# Reshaping a nanobody against a staphylococcal HEAT-like repeat protein

The target is a PBS lyase HEAT-like repeat protein from Staphylococcus, possibly just one domain of it.

Target sequence: MEIKEVTQTPNPNTMKIVLQLSGDDFKPNTYSKVKDDQPDYINEILKIDGIASIFQAMNFISVDKKSDVVWDDLLPKVTDTLNEI

Starting nanobody: QVKLEESGGGLVQAGGSLRLSCAASERISSLDSIAWFRQAPGAEREFVAVIWPLFDAMYYADSVKGRFTISRDNAKVTVYLQMNNLKREDTAVYFCAVRKGHEFSEEPEDYDYWGQGTQVTVSS

The predicted pose of the binder on its target:
């Protein structure tokens, strides 16, 4: 999955990742737990220790981290997961 | 506890425009989502539009997409719904609502604070 942009939001626990979609925009949705009925890449990101939730809408996802972790180690894990799909 | 008050409703001819306002008693956090719902006589409240200030993002029900625009002022106390090319089926009481956080829902029961509503009547 191709990443177009990674941007900070006004919330230090939330990053916005703009994607190059091949199809329609995302219908808005929030994912907070690993489940069998959701996309594999969503589950792979949620399995990363320190991730709290994922929101998707339009052509982006946003990733919320837990407040007691930092992005320095966490963000590369998220973007590597997206790039492998 | 945020209090919400809608205004700007009224009688308008089909094809016309109205701008609704939702005034908040205090600043609505940019971390929250703000939505408009509407309720026609004898119907359930239905989702119209939502804004997520955190992401500078908006989402619209299919029935209003391209005709309605949700926005928020810089003081973060007023949310607007610009309604263009109005149709008879847009006749309803319009409500603004706030949900804590940015989780999406079209379900009225998931929203935490509600205004009293403003009537929009579209005549042919």
């Amino acid at each position: 999955m191709e990443i177009k942009e990674v941007t900070q939001t006004p919330n230090p626990n939330t990053m916005k990742i703009v994607l190059q979609l091949s199809g329609d925009d995302f219908k808005p949705n929030t994912y907070s737990k690993v489940k069998d009925d959701q996309p594999d890449y969503i589950n792979e990101i949620l399995k990363i220790d320190g991730i709290a939730s994922i929101f998707q809408a339009m052509n982006f996802i946003s990733v919320d981290k837990k407040s007691d972790v930092v992005w320095d180690d966490l963000l590369p894990k998220v973007t590597d997961t997206l790039n492998e799909i | 506890q945020v209090k919400l008050e809608e205004s700007g409703g009224g009688l308008v001819q089909a094809g016309g425009s109205l701008r609704l306002s939702c005034a908040a008693s205090e600043r609505i956090s940019s971390l929250d989502s703000i939505a408009w719902f509407r309720q026609a006589p004898g119907a359930e409240r239905e989702f119209v539009a939502v804004i997520w200030p955190l992401f500078d993002a908006m989402y619209y029900a299919d029935s209003v997409k391209g005709r309605f625009t949700i926005s928020r002022d810089n003081a973060k106390v007023t949310v607007y719904l610009q309604m263009n090319n109005l149709k008879r089926e847009d006749t309803a009481v319009y409500f603004c609502a706030v949900r804590k956080g940015h989780e999406f829902s079209e379900e009225p029961e998931d929203y935490d604070y509600w205004g009293q509503g403003t009537q929009v009547t579209v005549s042919s």

The site combines strands and loops of the target. The strands present aromatic F55 and F60 alongside A57 and polar T14, K16, T30, S62 and D64. The loops supply T9 to N11, D25 to P28, and M58.

Numbering runs sequentially along each chain, without an antibody scheme, and both chains have an F55 and an A57. All structures and outcomes here are computed predictions, plausible but untested by experiment. Each variant is built on the reference, the best design so far, and compared with it.

## E103K and F104N

What happens when CDR3 reverses a charge and trades a ring for an amide?

Prediction: Affinity is lower. In the starting design, binder F104 rests on target P28, while E103 only grazes target T30. The variant cannot be placed reliably, and the effects of its two substitutions cannot be separated.

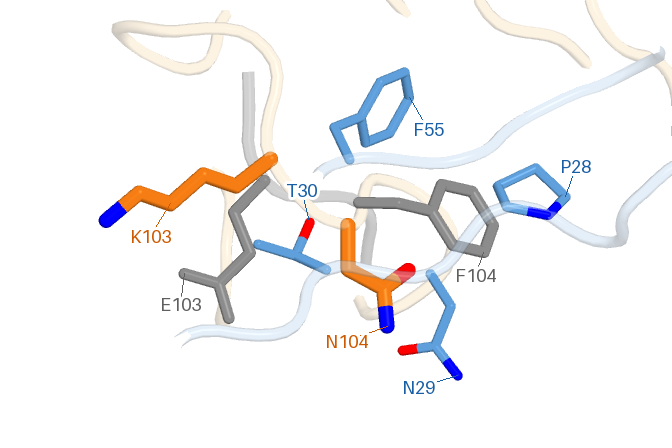
E103K and F104N near target P28, T30 and F55, with old side chains gray, new ones orange and target residues blue. Dashes in these pictures mark polar contacts in a single prediction; some don't hold up in repeat predictions, and the text doesn't count them.

## F55M

Can methionine stand in for this CDR2 phenylalanine?

Prediction: The calculation disfavors it. Binder F55 lies against target T14, F55, F60 and S62 and makes a backbone hydrogen bond to target K16. Methionine keeps most of this, exchanging T14 for T9, and binder E106 gains a salt bridge to target K27. A flexible chain probably fits the aromatic patch less well than a flat ring.

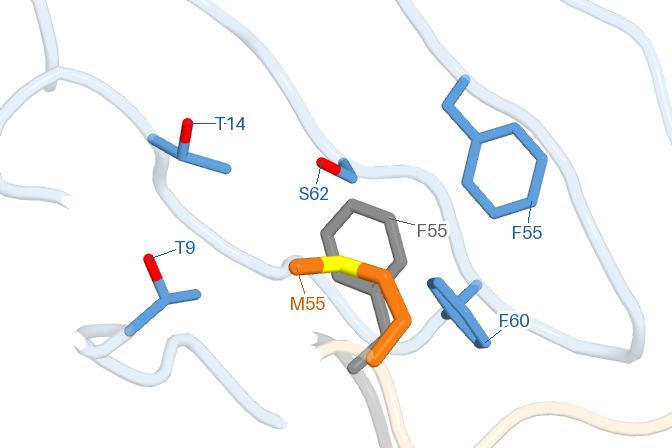
F55M among target T9, T14, F55, F60 and S62.

## F55Q and Y59S

How do polar replacements for two CDR2 aromatics fare?

Prediction: Computed affinity is far lower, with no dependable binding pose. The original rings cover the target's aromatic patch and, in the case of binder Y59, target P28. Glutamine and serine plausibly offer these places too little nonpolar surface.

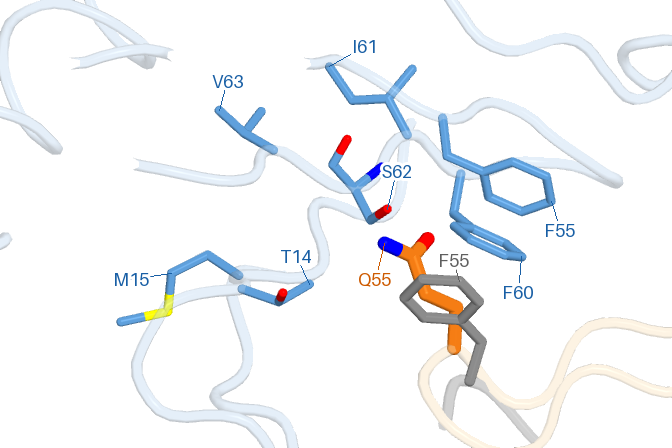
F55Q laid onto the reference pose, beside target T14, F55, F60 and S62.

## W52I

Does isoleucine serve in place of the CDR2 tryptophan?

Prediction: This substitution is strongly disfavored. Binder W52 touches both target P28 and target F55, linking a loop to a strand. The variant's placement is uncertain, but isoleucine is probably too small to span that distance.

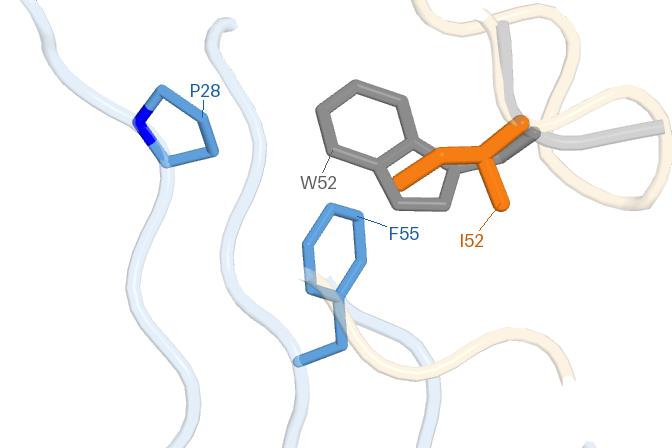
W52I beside target P28 and F55.

## Y59R and F104L

What if arginine and leucine replace rings in CDR2 and CDR3?

Prediction: Modelled affinity falls sharply. Binder Y59 and F104 both lean on target P28, and the variant has no trustworthy pose. Changing two of that proline's partners may disrupt the packing around it, though either substitution could be responsible.

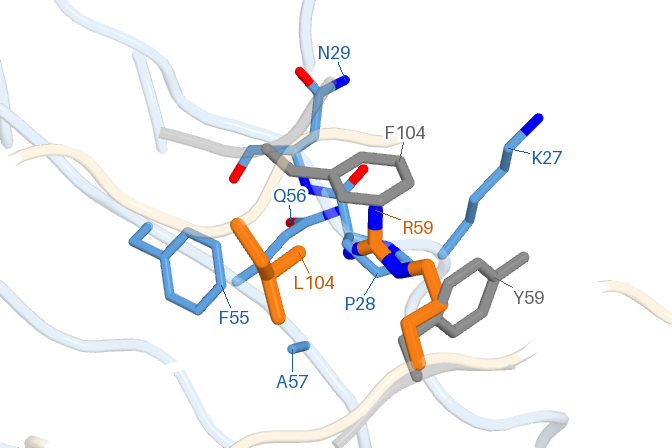
Y59R and F104L overlaid on the reference pose, near target K27, P28 and F55.

## F55I and Y59H

How does CDR2 respond to a branched chain and a smaller ring?

Prediction: The pair is heavily disfavored by the calculation, and no clear pose emerges. Isoleucine lacks the flat face that binder F55 presents to the target's strands, and histidine is more polar than the tyrosine on target P28. Either difference could matter.

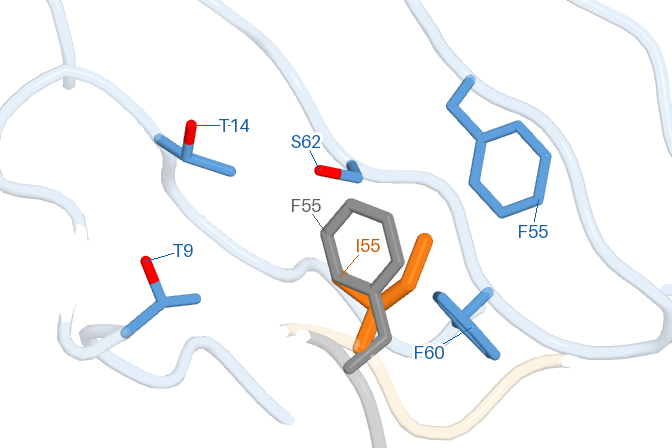
F55I with target T9, T14, F55, F60 and S62.

## F104L

What does leucine at binder position 104 do alone?

Prediction: Affinity is much lower. Replacing the ring that meets target P28 is enough to leave the pose unresolved, so the earlier pairing with Y59R need not reflect on arginine. The contacts do not explain why leucine is so costly.

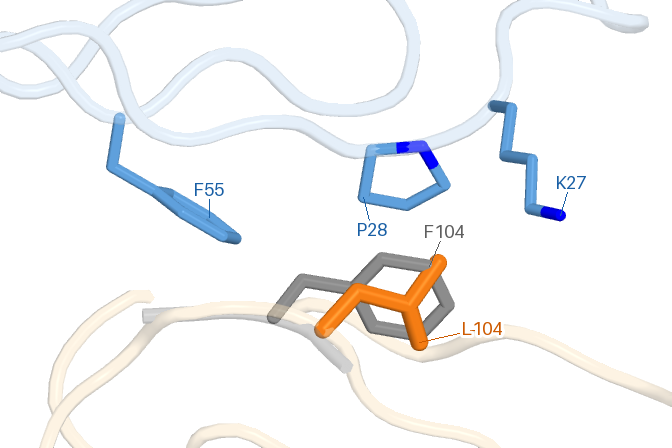
F104L next to target K27, P28 and F55.

## L31G and Y59I

What follows from glycine in CDR1 and isoleucine in CDR2?

Prediction: The calculation strongly disfavors this variant and cannot position it with confidence. Glycine removes the side chain that meets target N11, while isoleucine replaces a ring on target P28. Packing may suffer at both target loops.

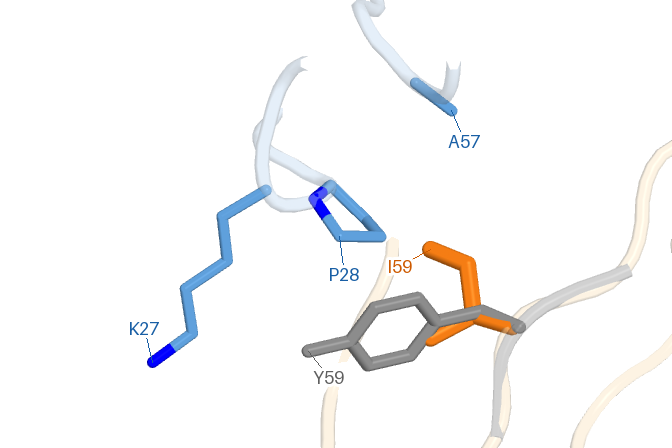
Y59I laid onto the reference pose, with target K27, P28 and A57.

## Y59F

Does the hydroxyl of binder Y59 matter?

Prediction: Affinity is essentially unchanged. Phenylalanine sits on target P28 as tyrosine does, suggesting that the ring provides the useful contact. Aromatic faces commonly pack well against proline. The starting design remains the reference.

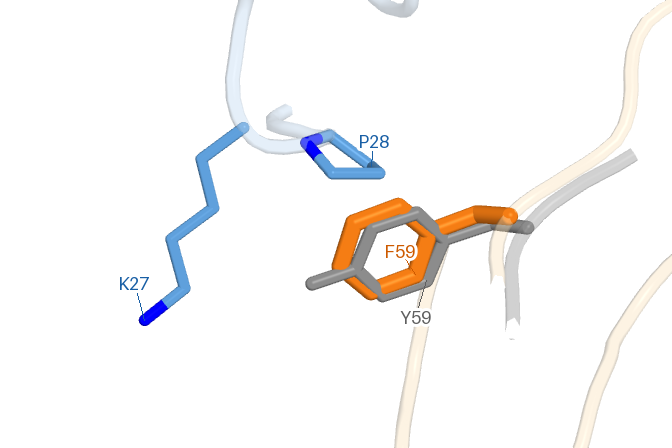
Y59F beside target K27 and P28.

## L54M and Y59W

What about a longer chain and a broader ring in CDR2?

Prediction: This variant is favored by the calculation and becomes the reference, carrying both substitutions forward. Binder W59 keeps the contact with target P28 and extends to F26 and K27. Binder M54 retains leucine's contacts with target T9 and P10 but loses N11. Wider loop coverage by tryptophan is a plausible explanation, although neither substitution is tested alone.

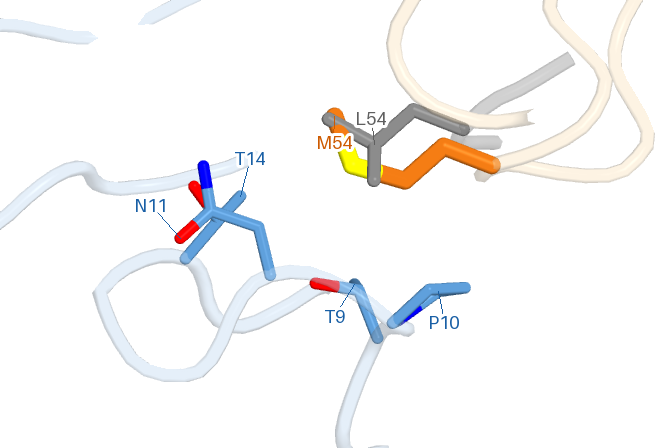
L54M alongside target T9, P10, N11 and T14.

## M54Q and A57Y

How do two side chains capable of hydrogen bonding affect CDR2?

Prediction: Expected affinity drops. Binder Q54 hydrogen bonds to target T9 and still touches P10. Binder Y57 keeps alanine's contact with target F60, adds target A57 and M58, and hydrogen bonds to the M58 backbone. The salt bridge from binder E106 to target K27 also appears. These gains leave the result unexplained, though stripping water from polar groups may cost more than the new bonds return.

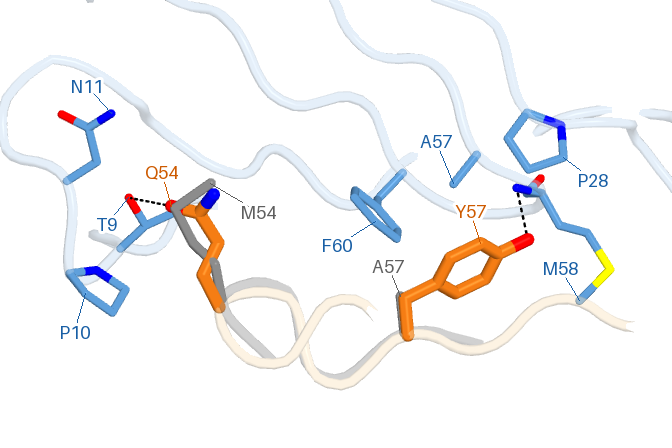
M54Q and A57Y with target T9, P10, A57, M58 and F60.

## W52I and E103N

Does isoleucine at 52 behave differently in this reference, paired with a neutral residue at 103?

Prediction: It is again strongly disfavored, without a reliable pose. In the reference, binder W52 bridges target P28 and F55, and binder E103 rests on target T30. Given the earlier W52I result, losing tryptophan is the likelier cause.

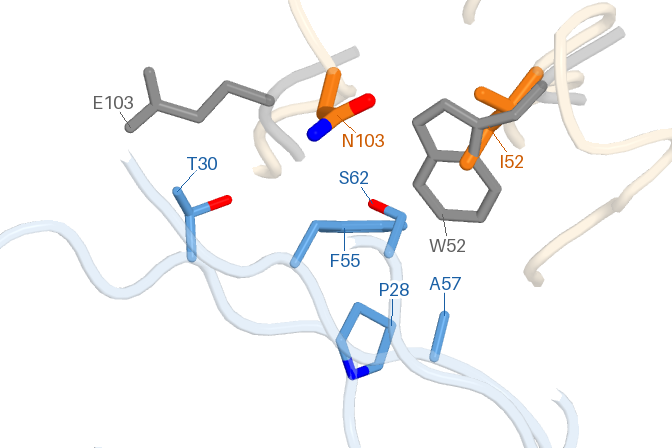
W52I and E103N near target P28, T30 and F55.

## A57G

What is the effect of removing one methyl group from CDR2?

Prediction: Affinity is lower. Binder A57 touches target F60, whereas glycine only brushes target M58. A hydrogen bond between binder H102 and target D64 also disappears. The methyl may both fill a small space and steady the loop.

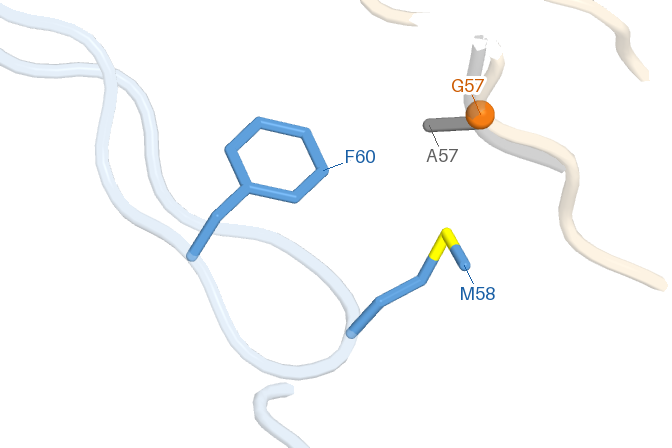
A57G beside target M58 and F60.

## F55L and E103S

Can leucine and serine take over these binder positions?

Prediction: The calculation disfavors the combination. Binder L55 preserves the backbone bond to target K16 and contacts with target F55, F60 and S62, but loses T9 and T14. Serine scarcely reaches target T30, where glutamate packed. The salt bridge from binder E106 to target K27 forms, apparently without making up for the reduced packing.

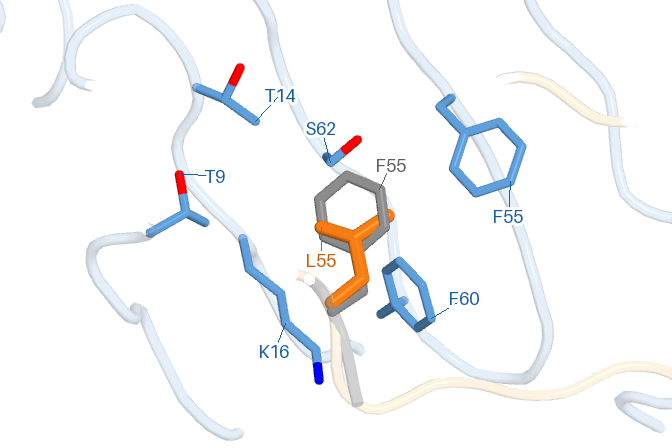
F55L among target T9, T14, K16, F55, F60 and S62.

## L31G and F55G

What happens with glycines in both CDR1 and CDR2?

Prediction: Computed affinity falls steeply, and the binding arrangement is uncertain. In the reference, binder L31 covers target P10 and N11, while binder F55 sits on the aromatic patch. Removing both side chains probably sacrifices buried surface and loosens the binder's loops.

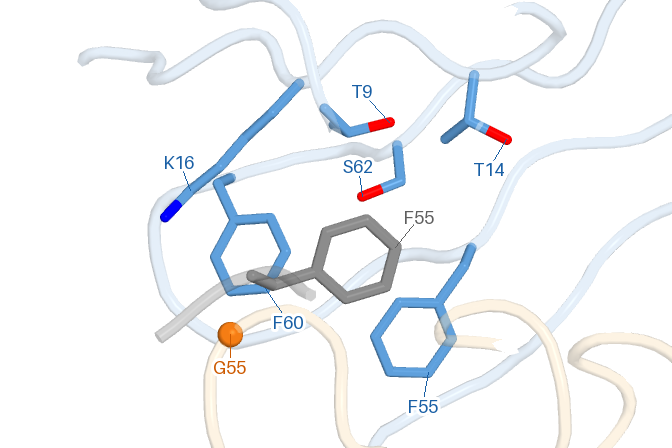
F55G with target T14, K16, F55 and F60.

## W52F and F104L

How do smaller hydrophobic residues fare at these two binder positions?

Prediction: They are strongly disfavored. Binder F52 still meets target P28 and F55, and L104 keeps target P28 while adding K27. Elsewhere, binder M54 loses target T9 and P10, and binder F55 loses T9. The nanobody seems to shift away from that loop. Since F104L is costly alone, the role of W52F remains unclear.

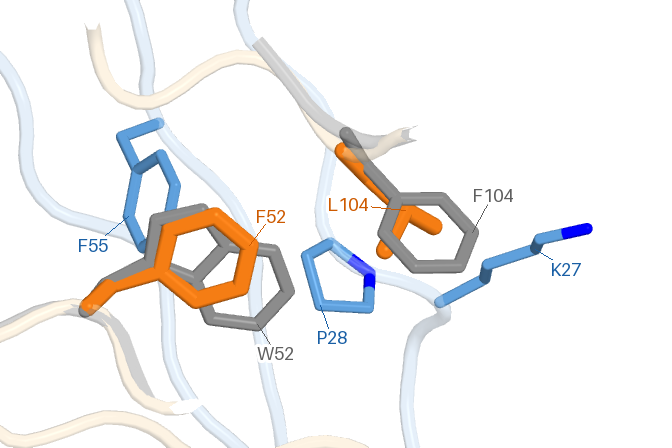
W52F and F104L near target K27, P28 and F55, with the old binder laid onto the new pose.

## F55Y and E103D

What do an added hydroxyl and a shorter acid do?

Prediction: Modelled affinity is lower. Binder Y55 holds the aromatic patch and the backbone bond to target K16 but loses target T9 and T14. Binder D103 adds a hydrogen bond to target T30. Meanwhile, binder M54 trades target T9 for N11, and binder H102 leaves target F55. The hydroxyl may disturb a close fit, though aspartate could contribute.

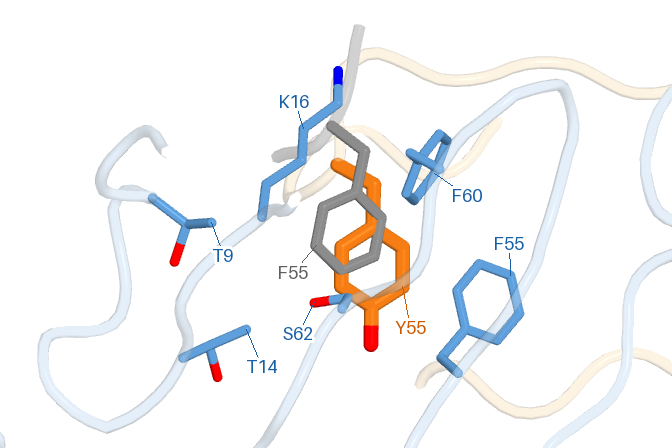
F55Y among target T9, T14, K16, F55 and F60.

## F104G

What if binder position 104 has no side chain at all?

Prediction: Affinity is far higher, and this variant becomes the reference. Glycine only skims target P28, where phenylalanine packed, and target F55. The gains appear in CDR2: binder W52 now reaches target A57 and M58, and binder M54 reaches target T14. Removing bulk, or allowing a backbone shape that leucine and phenylalanine resist, may let the nanobody settle closer.

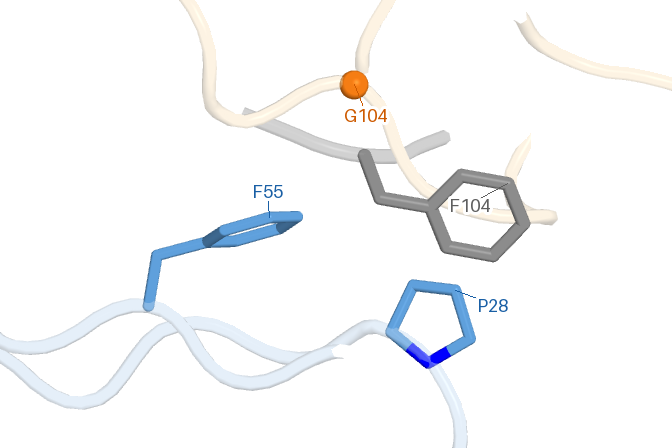
F104G beside target P28 and F55.

## L54M, Y59W and F104G together

The best design overall carries these three substitutions. Its predicted affinity is far higher than that of the start, and its interface is modelled with confidence.

Final sequence: QVKLEESGGGLVQAGGSLRLSCAASERISSLDSIAWFRQAPGAEREFVAVIWPMFDAMWYADSVKGRFTISRDNAKVTVYLQMNNLKREDTAVYFCAVRKGHEGSEEPEDYDYWGQGTQVTVSS

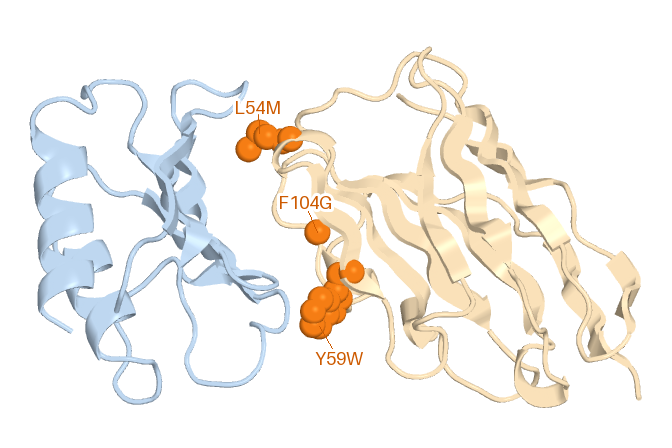
The whole complex, with the target pale blue, the binder pale orange and the changes L54M, Y59W and F104G as orange spheres.

## What this target wants from a binder

The predictions favor a largely hydrophobic interface led by CDR2. Phenylalanine at binder position 55 covers target T14, F55, F60 and S62, with a backbone hydrogen bond to target K16. Every variant replacing it is disfavored, although only methionine is tested alone. Tryptophan is preferred at binder position 52, where it spans target P28 and F55.

Around this core, the calculation favors alanine at binder position 57 against target F60, and an aromatic ring at 59 against target P28. Binder W59 with M54 is the best pairing tried. Nonpolar L31 and M54 cover the target loop from T9 to N11, though their individual contributions are not isolated. In CDR3, binder H102 and E103 lie against target F55 and binder S105 meets target P28, while glycine is preferred at 104. Binder E103 also sits near the like charge of target D64, a possible weakness, yet no variant replacing it is favored.

The predictions argue against shrinking binder W52 to isoleucine, replacing binder F55, removing the methyl at 57, or putting leucine at 104. Extra polar contacts are no guarantee either, since the salt bridge to target K27 is gained only in disfavored variants. The favored binder keeps its CDR2 aromatics and appears to give them room to fit.